# Reading a Nanobody Interface on a DUF4258 Protein

An arginine on a loop of the target, a bacterial DUF4258 domain-containing protein, rests against a tryptophan of the starting nanobody and pairs with one of its aspartates. This mix of packing and charge runs through the site.

Target: MRHILDAVRRAASTKLLFLPHAIRQMARPATMISAREVERAVAEGQIIEDYPEDVRGPSCLMLGSGEGRPIHVVCSPKDEYLAIITAYVPDPSQWSPDFRRRVP

Starting nanobody: QVQLQESGGGLVQPGGSLRLSCAASGFTFSDYDDSWVRQAPGEGREWVSDIDWDGIITYYADSVKGRFTIARDNVKNTLYLLMDSLKSDDTAVYYCARTVFDDRRQYITNYWGQGTQVTVSS

Computed backbone of the complex, before any changes:
Amino acid sequence: MRHILDAVRRAASTKLLFLPHAIRQMARPATMISAREVERAVAEGQIIEDYPEDVRGPSCLMLGSGEGRPIHVVCSPKDEYLAIITAYVPDPSQWSPDFRRRVP
Amino acid sequence: QVQLQESGGGLVQPGGSLRLSCAASGFTFSDYDDSWVRQAPGEGREWVSDIDWDGIITYYADSVKGRFTIARDNVKNTLYLLMDSLKSDDTAVYYCARTVFDDRRQYITNYWGQGTQVTVSS
């Protein structure tokens, strides 16, 4: 987790690349997540899950703050960019009150 | 029961071409992206290419850009990797993978095929 956070921070400072699912989720009328919210979340947020065996290489789930709400961002750091796999507002029925742990 | 099954691997000389296929079955989700990933002997897995569910948006690793083409046929539910100008460095087991997004549970599940061997040697 510590290792991937450094890579995420470095990649985020270079460029974000929004993958198709992320764009579809961010554009949903109920939530409407901006690119700026995602930038802030990956720059300042916390890693809450680690996916070392992900298809696109090591990736993680980050918890950050959007504009007045928590947001989750799944991302994978690459040499010259941070790939944004998805982003969403965590559903309180699926996550603990602090949005860091999944509810059974 | 979901399944991904690759085919089309084989032995080819440097500079040659191959087309890999990946037949998908049993999936009921409509929100997914598909990938090709390869693993050379003694190496970690290396992501090769992505394609979105409708086949419009594609991404490639720098090592294969300009030589490989990812495509899909949604009528046949089949993913393809067209490999041109093959090099010895492309020798690997090639896997297809499907990343499924469950928006209700806010969860991502990856499904992998069994792999097909591609060998590039003179």
């Amino acid at each position: 987790m510590r290792h991937i956070l450094d890579a995420v921070r470095r990649a985020a400072s270079t460029k974000l690349l929004f993958l198709p699912h992320a764009i579809r989720q961010m554009a949903r009328p109920a939530t409407m997540i901006s690119a700026r919210e995602v930038e802030r979340a990956v720059a300042e947020g916390q890693i809450i899950e680690d996916y070392p065996e992900d298809v696109r290489g090591p990736s993680c789930l980050m918890l950050g703050s959007g504009e007045g709400r928590p947001i989750h961002v799944v991302c994978s750091p690459k040499d010259e960019y941070l790939a944004i796999i998805t982003a969403y507002v965590p559903d309180p029925s699926q996550w603990s009150p602090d949005f860091r742990r999944r509810v059974p | 029961q979901v399944q991904l099954q690759e085919s089309g691997g084989g032995l080819v000389q440097p500079g040659g071409s191959l087309r890999l296929s990946c037949a998908a079955s049993g999936f009921t989700f409509s929100d997914y992206d598909d990938s090709w990933v390869r693993q050379a002997p003694g190496e970690g897995r290396e992501w090769v290419s992505d394609i979105d569910w409708d086949g419009i948006i594609t991404y490639y690793a720098d090592s294969v850009k300009g030589r490989f083409t990812i495509a899909r046929d949604n009528v046949k539910n089949t993913l393809y990797l067209l490999m041109d100008s093959l090099k010895s460095d492309d020798t690997a087991v090639y896997y297809c993978a499907r990343t499924v997004f469950d928006d209700r549970r806010q969860y991502i599940t990856n499904y992998w095929g069994q792999g097909t061997q591609v060998t590039v040697s003179s």

All structures and binding effects here are computed, so experiments might show something different. Numbering runs sequentially along each chain, without an antibody scheme. Residues belong to the binder unless marked as the target's. Each mutant is made from and compared with the current lead, initially the starting nanobody.

## Mutant 1

Is p.Phe101Gln expected to keep, gain or lose binding?

Prediction: Likely to lose binding, by a wide margin.

In CDR3, Phe101 lies against target His21 and Ile85. Glutamine hydrogen-bonds to target His21 and Thr86 but gives up Ile85. The polar bonds apparently cannot replace the ring's hydrophobic packing.

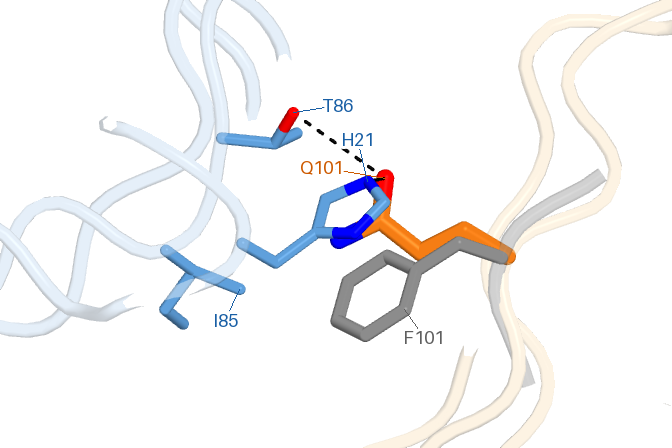
The p.Phe101Gln swap, old side chain gray and new orange, with target His21, Ile85 and Thr86 in blue. Only one of the repeated predictions is pictured each time, with dashes for its possible hydrogen bonds; the text follows the consensus of the predictions, so the two can differ.

## Mutant 2

Is the mutant combining p.Phe101Ile, p.Arg104Ser and p.Arg105Tyr predicted to bind more strongly?

Prediction: No, it appears to bind far more weakly.

No reliable bound structure emerges. The two CDR3 arginines only graze the target, so losing the ring against target His21 and Ile85 is a plausible cause, though not an isolated one.

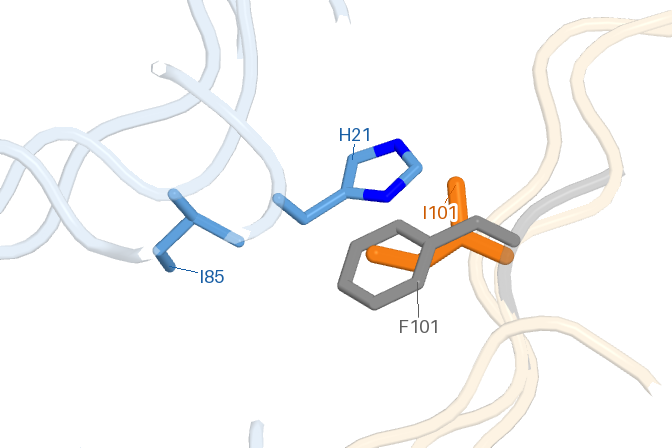
The p.Phe101Ile swap with target His21 and Ile85.

## Mutant 3

Is p.Ala97Leu a gain-of-affinity swap?

Prediction: No, it sharply reduces affinity.

Both side chains meet target Val55 from the base of CDR3, and contacts elsewhere even increase. The contacts do not explain the loss, although leucine may be too bulky here.

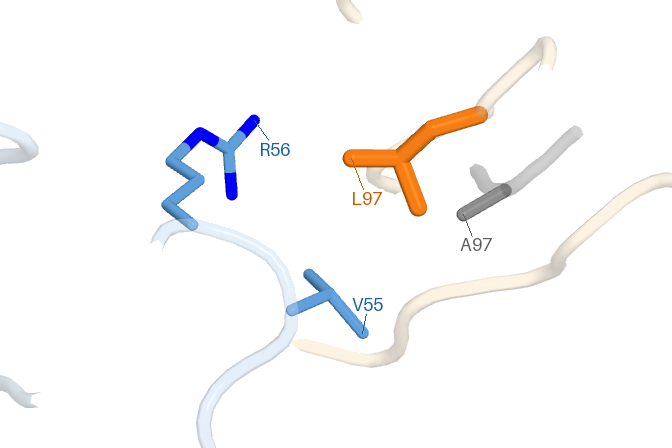
The p.Ala97Leu swap with target Val55 and Arg56.

## Mutant 4

Does the p.Asp33Tyr mutant lose affinity?

Prediction: No, it gains affinity and becomes the current lead.

In CDR1, Asp33 skims target Pro20, His21, Arg24 and Arg56, while tyrosine skims target Arg56 and Ile85. Elsewhere, Arg45 gains a salt bridge to target Glu53, and Thr99 loses its hydrogen bond to target Arg56. A ring may suit this partly hydrophobic patch better than a carboxylate.

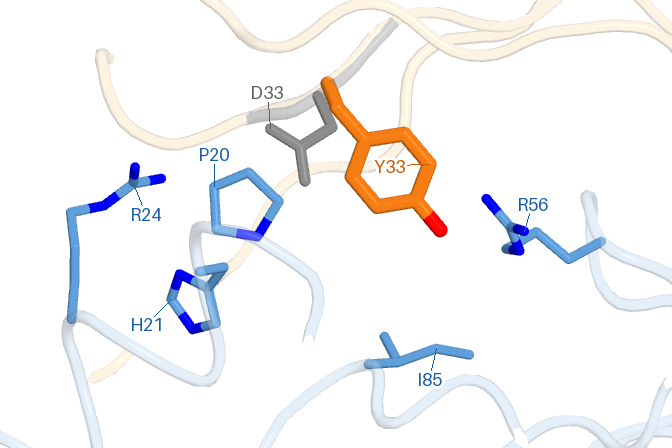
The p.Asp33Tyr swap with target Pro20, His21, Arg24, Arg56 and Ile85.

## Mutant 5

Should we expect p.Tyr107Leu to keep, gain or lose binding?

Prediction: Likely to keep it, and the lead stands.

Tyr107 in CDR3 leans on target Arg102, which leucine hardly reaches. That packing seems to contribute little.

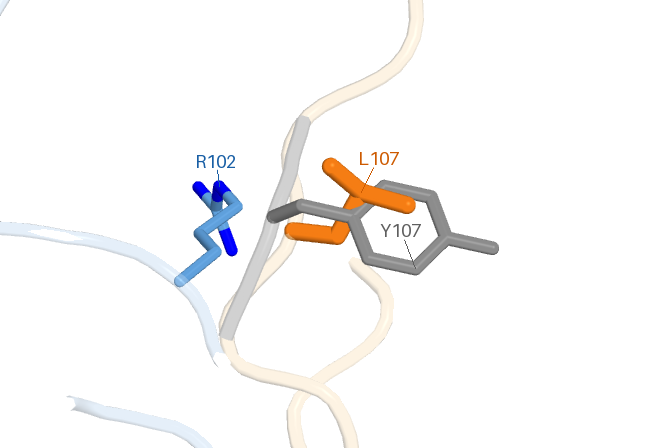
The p.Tyr107Leu swap with target Arg102.

## Mutant 6

Is the p.Trp53Lys mutant predicted to bind more strongly?

Prediction: Yes, it appears to, and the swap joins Tyr33 in the current lead.

Either side chain at this CDR2 position only brushes target Arg24. The benefit may be indirect, since Trp47 now meets target Val55 and Phe101 reaches target Thr86.

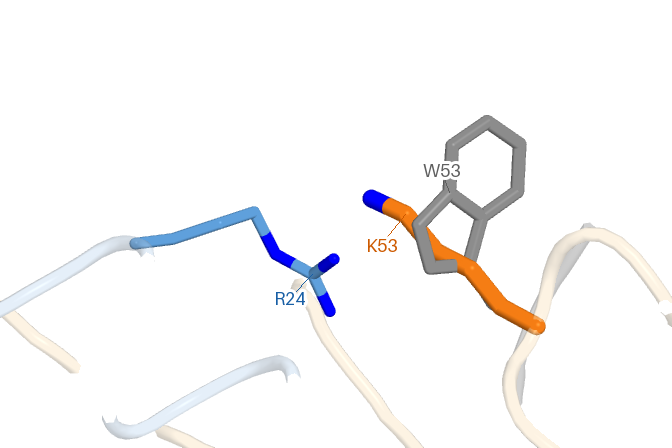
The p.Trp53Lys swap with target Arg24.

## Mutant 7

Do p.Lys53Asp, p.Gln106Trp and p.Tyr107Trp together raise affinity?

Prediction: No, they greatly reduce it.

The mutant cannot be placed on the target with confidence. In the lead, CDR3's Gln106 nestles against target Tyr88, Pro90 and Asp91, hydrogen-bonding to target Trp95 and the backbone of Val89 and Asp91. Tryptophan probably cannot reproduce this network, but the other swaps may share the blame.

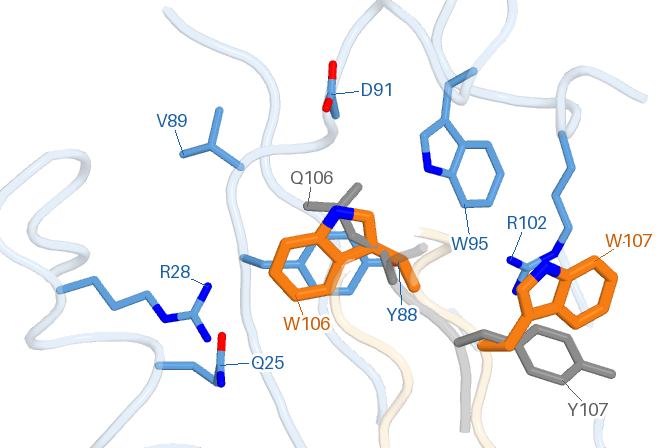
The p.Gln106Trp and p.Tyr107Trp swaps with target residues including Tyr88, Trp95 and Arg102.

## Mutant 8

Does the p.Phe101Glu mutant lose affinity?

Prediction: Yes, much affinity is lost.

Like glutamine, glutamate hydrogen-bonds to target His21 and Thr86 and leaves Ile85. Nearby, Asp103 trades its hydrogen bonds to target His21 and Gln25 for a salt bridge with target Arg28. Both the neutral and the charged replacement suffer, which points to the missing ring.

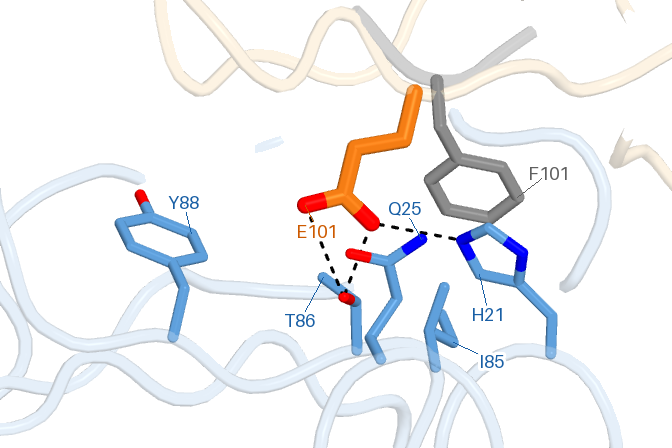
The p.Phe101Glu swap with target His21, Gln25, Ile85, Thr86 and Tyr88.

## Mutant 9

Is p.Tyr107Asn likely to keep, gain or lose binding?

Prediction: Likely to keep it, so the lead retains tyrosine.

Asparagine replaces packing against target Arg102 with a hydrogen bond, while some packing elsewhere slips away. Together with the leucine result, this suggests a tolerant position.

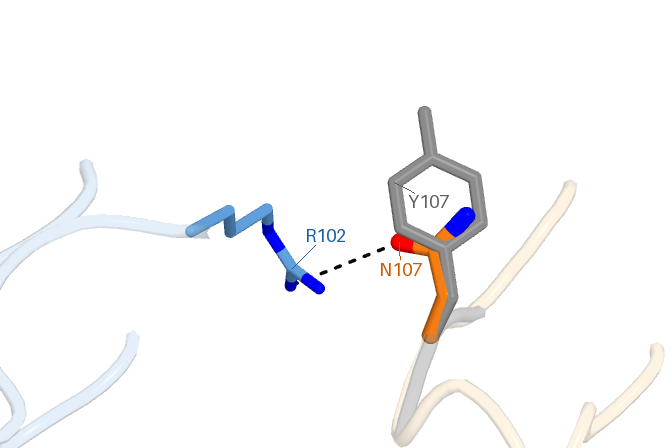
The p.Tyr107Asn swap with target Arg102.

## Mutant 10

Are p.Asp31Thr, p.Tyr59His and p.Asp103Asn together predicted to strengthen binding?

Prediction: No, binding appears much weaker.

In CDR1, position 31 loses its hydrogen bond to target His21, and its salt bridge with target Arg24 becomes a hydrogen bond. In CDR2, position 59 abandons target Leu17, Leu19 and Pro20 to hydrogen-bond with target Arg56. In CDR3, position 103 keeps its bond to target Gln25 but not His21. Lost charge, lost packing or both could be responsible.

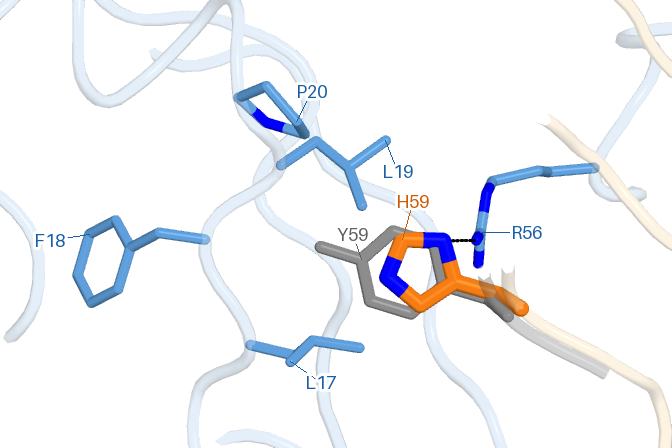
The p.Tyr59His swap with target Leu17, Phe18, Leu19, Pro20 and Arg56.

## Mutant 11

Is p.Arg104Glu a gain-of-affinity swap?

Prediction: No, affinity is about unchanged, and the lead stands.

Arginine grazes target Gln94, and glutamate grazes target Asp91 and Gln94. Reversing the charge probably matters little because neither engages closely.

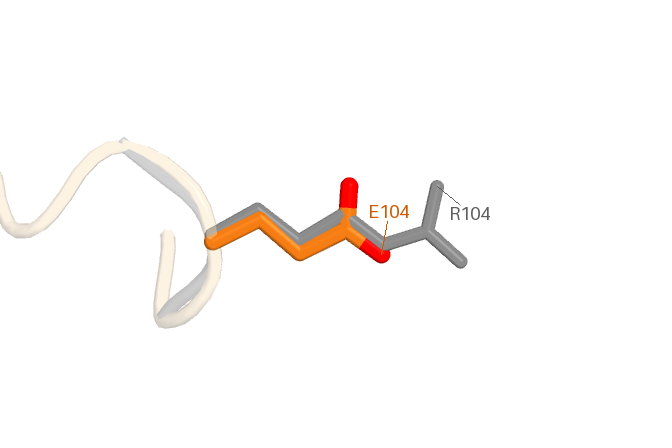
The p.Arg104Glu swap, with no target residue near enough to draw.

## Mutant 12

Does the p.Arg104Tyr mutant lose affinity?

Prediction: No, affinity is preserved, though the swap is not carried forward.

Tyrosine makes the same glancing contact with target Gln94, while Asp52 slips off target Pro20. Position 104 seems to offer a ring little to lie against.

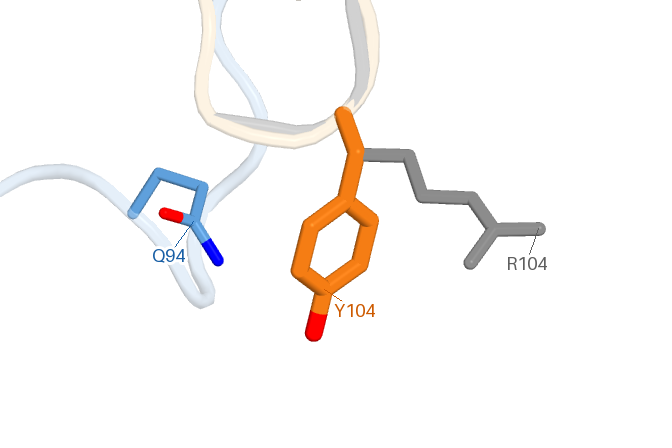
The p.Arg104Tyr swap with target Gln94.

## Mutant 13

With p.Asp103Leu, p.Arg104Asn and p.Gln106Val, should the nanobody keep, gain or lose binding?

Prediction: Likely to lose a great deal.

No dependable complex is obtained. Leucine and valine side chains cannot supply the hydrogen bonds of Asp103 and Gln106. Given the tolerance at 104, these two swaps are the likelier causes, though their effects cannot be separated.

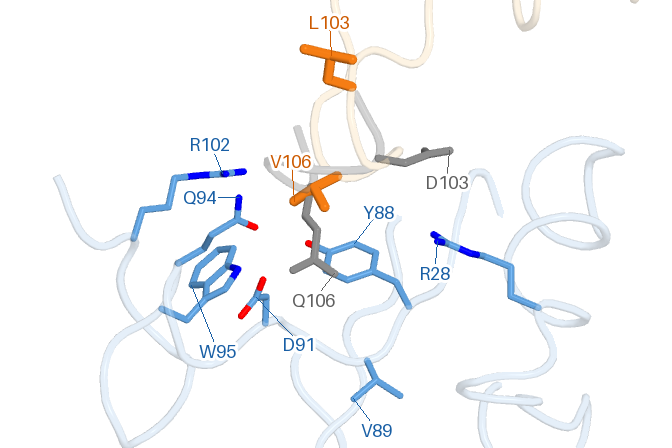
The p.Gln106Val and p.Asp103Leu swaps with target residues including Arg28, Tyr88, Asp91 and Trp95.

## Mutant 14

Is the mutant combining p.Ser30Asp, p.Tyr33Phe and p.Ile57His predicted to bind more strongly?

Prediction: Yes, it appears to, and all three swaps enter the current lead.

Tyr33 by now rests on target Leu19, and phenylalanine adds packing against target Arg56. In CDR2, histidine keeps isoleucine's contact with target Pro20, while CDR1's position 30 has no steady partner either way. Asp103 gains a salt bridge to target Arg28, and Trp47 leaves target Val55. No single swap can take the credit.

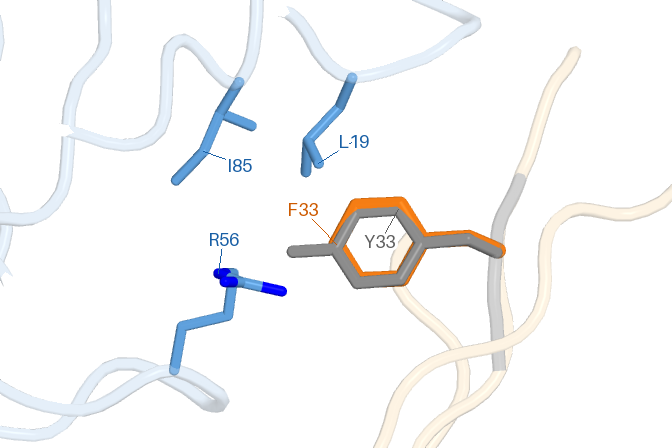
The p.Tyr33Phe swap with target Leu19, Arg56 and Ile85.

## Mutant 15

Is p.Gln106Lys a gain-of-affinity swap?

Prediction: No, it reduces affinity severely.

Lysine keeps contact with target Tyr88 and Arg102 and finds target Gln25, but loses the hydrogen bonds to target Val89, Asp91 and Trp95. Glutamine's amide both donates and accepts hydrogen bonds, whereas lysine's charged tip only donates, which probably makes it a poor fit.

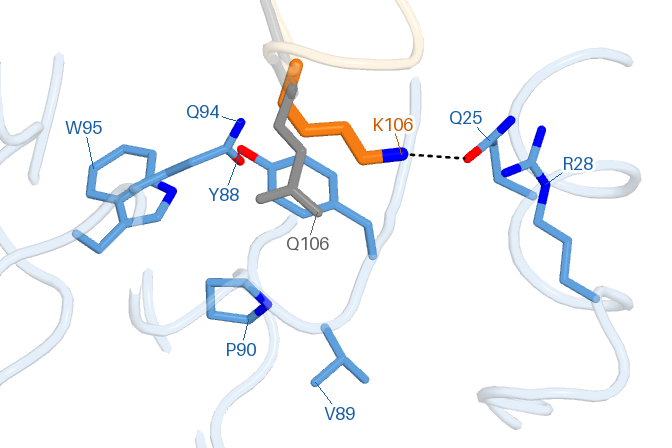
The p.Gln106Lys swap with target residues including Gln25, Tyr88, Val89 and Trp95.

## Mutant 16

Does the p.Arg105Tyr mutant lose affinity?

Prediction: No, affinity is preserved, and the lead keeps arginine.

Both side chains merely skim target Gln94 and Arg102, suggesting another peripheral position. Asp62 comes near the like-charged target Asp79 without evident cost.

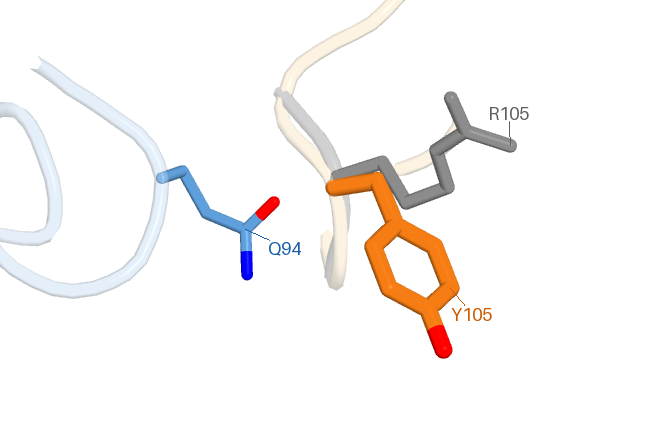
The p.Arg105Tyr swap with target Gln94.

## What the target wants

The best design overall is mutant 14, predicted to bind far better than the start. It differs from the start by p.Ser30Asp, p.Asp33Phe, p.Trp53Lys and p.Ile57His.

Final nanobody: QVQLQESGGGLVQPGGSLRLSCAASGFTFDDYFDSWVRQAPGEGREWVSDIDKDGIHTYYADSVKGRFTIARDNVKNTLYLLMDSLKSDDTAVYYCARTVFDDRRQYITNYWGQGTQVTVSS

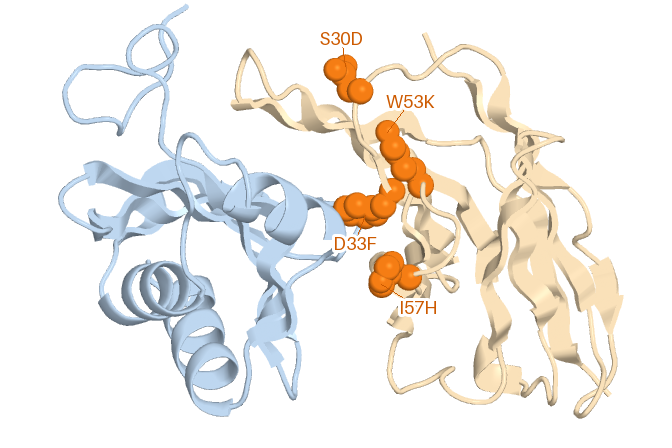
The final complex, target pale blue and binder pale orange, with side chains that differ from the start as orange spheres.

The predictions favor three features in CDR3: an aromatic Phe101 against target His21 and Ile85, a Gln106 amide bonded to target Trp95 and nearby backbone, and a small Ala97 beside target Val55. They also prefer a ring to aspartate at 33, near target Leu19 and Arg56, and lysine to tryptophan at 53.

Evidence from combined swaps alone supports keeping acidic Asp31 and Asp103 opposite target Arg24 and Arg28, and Tyr59 on the target's hydrophobic Leu17, Leu19 and Pro20. Positions 104, 105 and 107 accept each single swap tried, with no predicted gain. The clearest changes to avoid are polar side chains at 101, added bulk at 97 and loss of the amide at 106.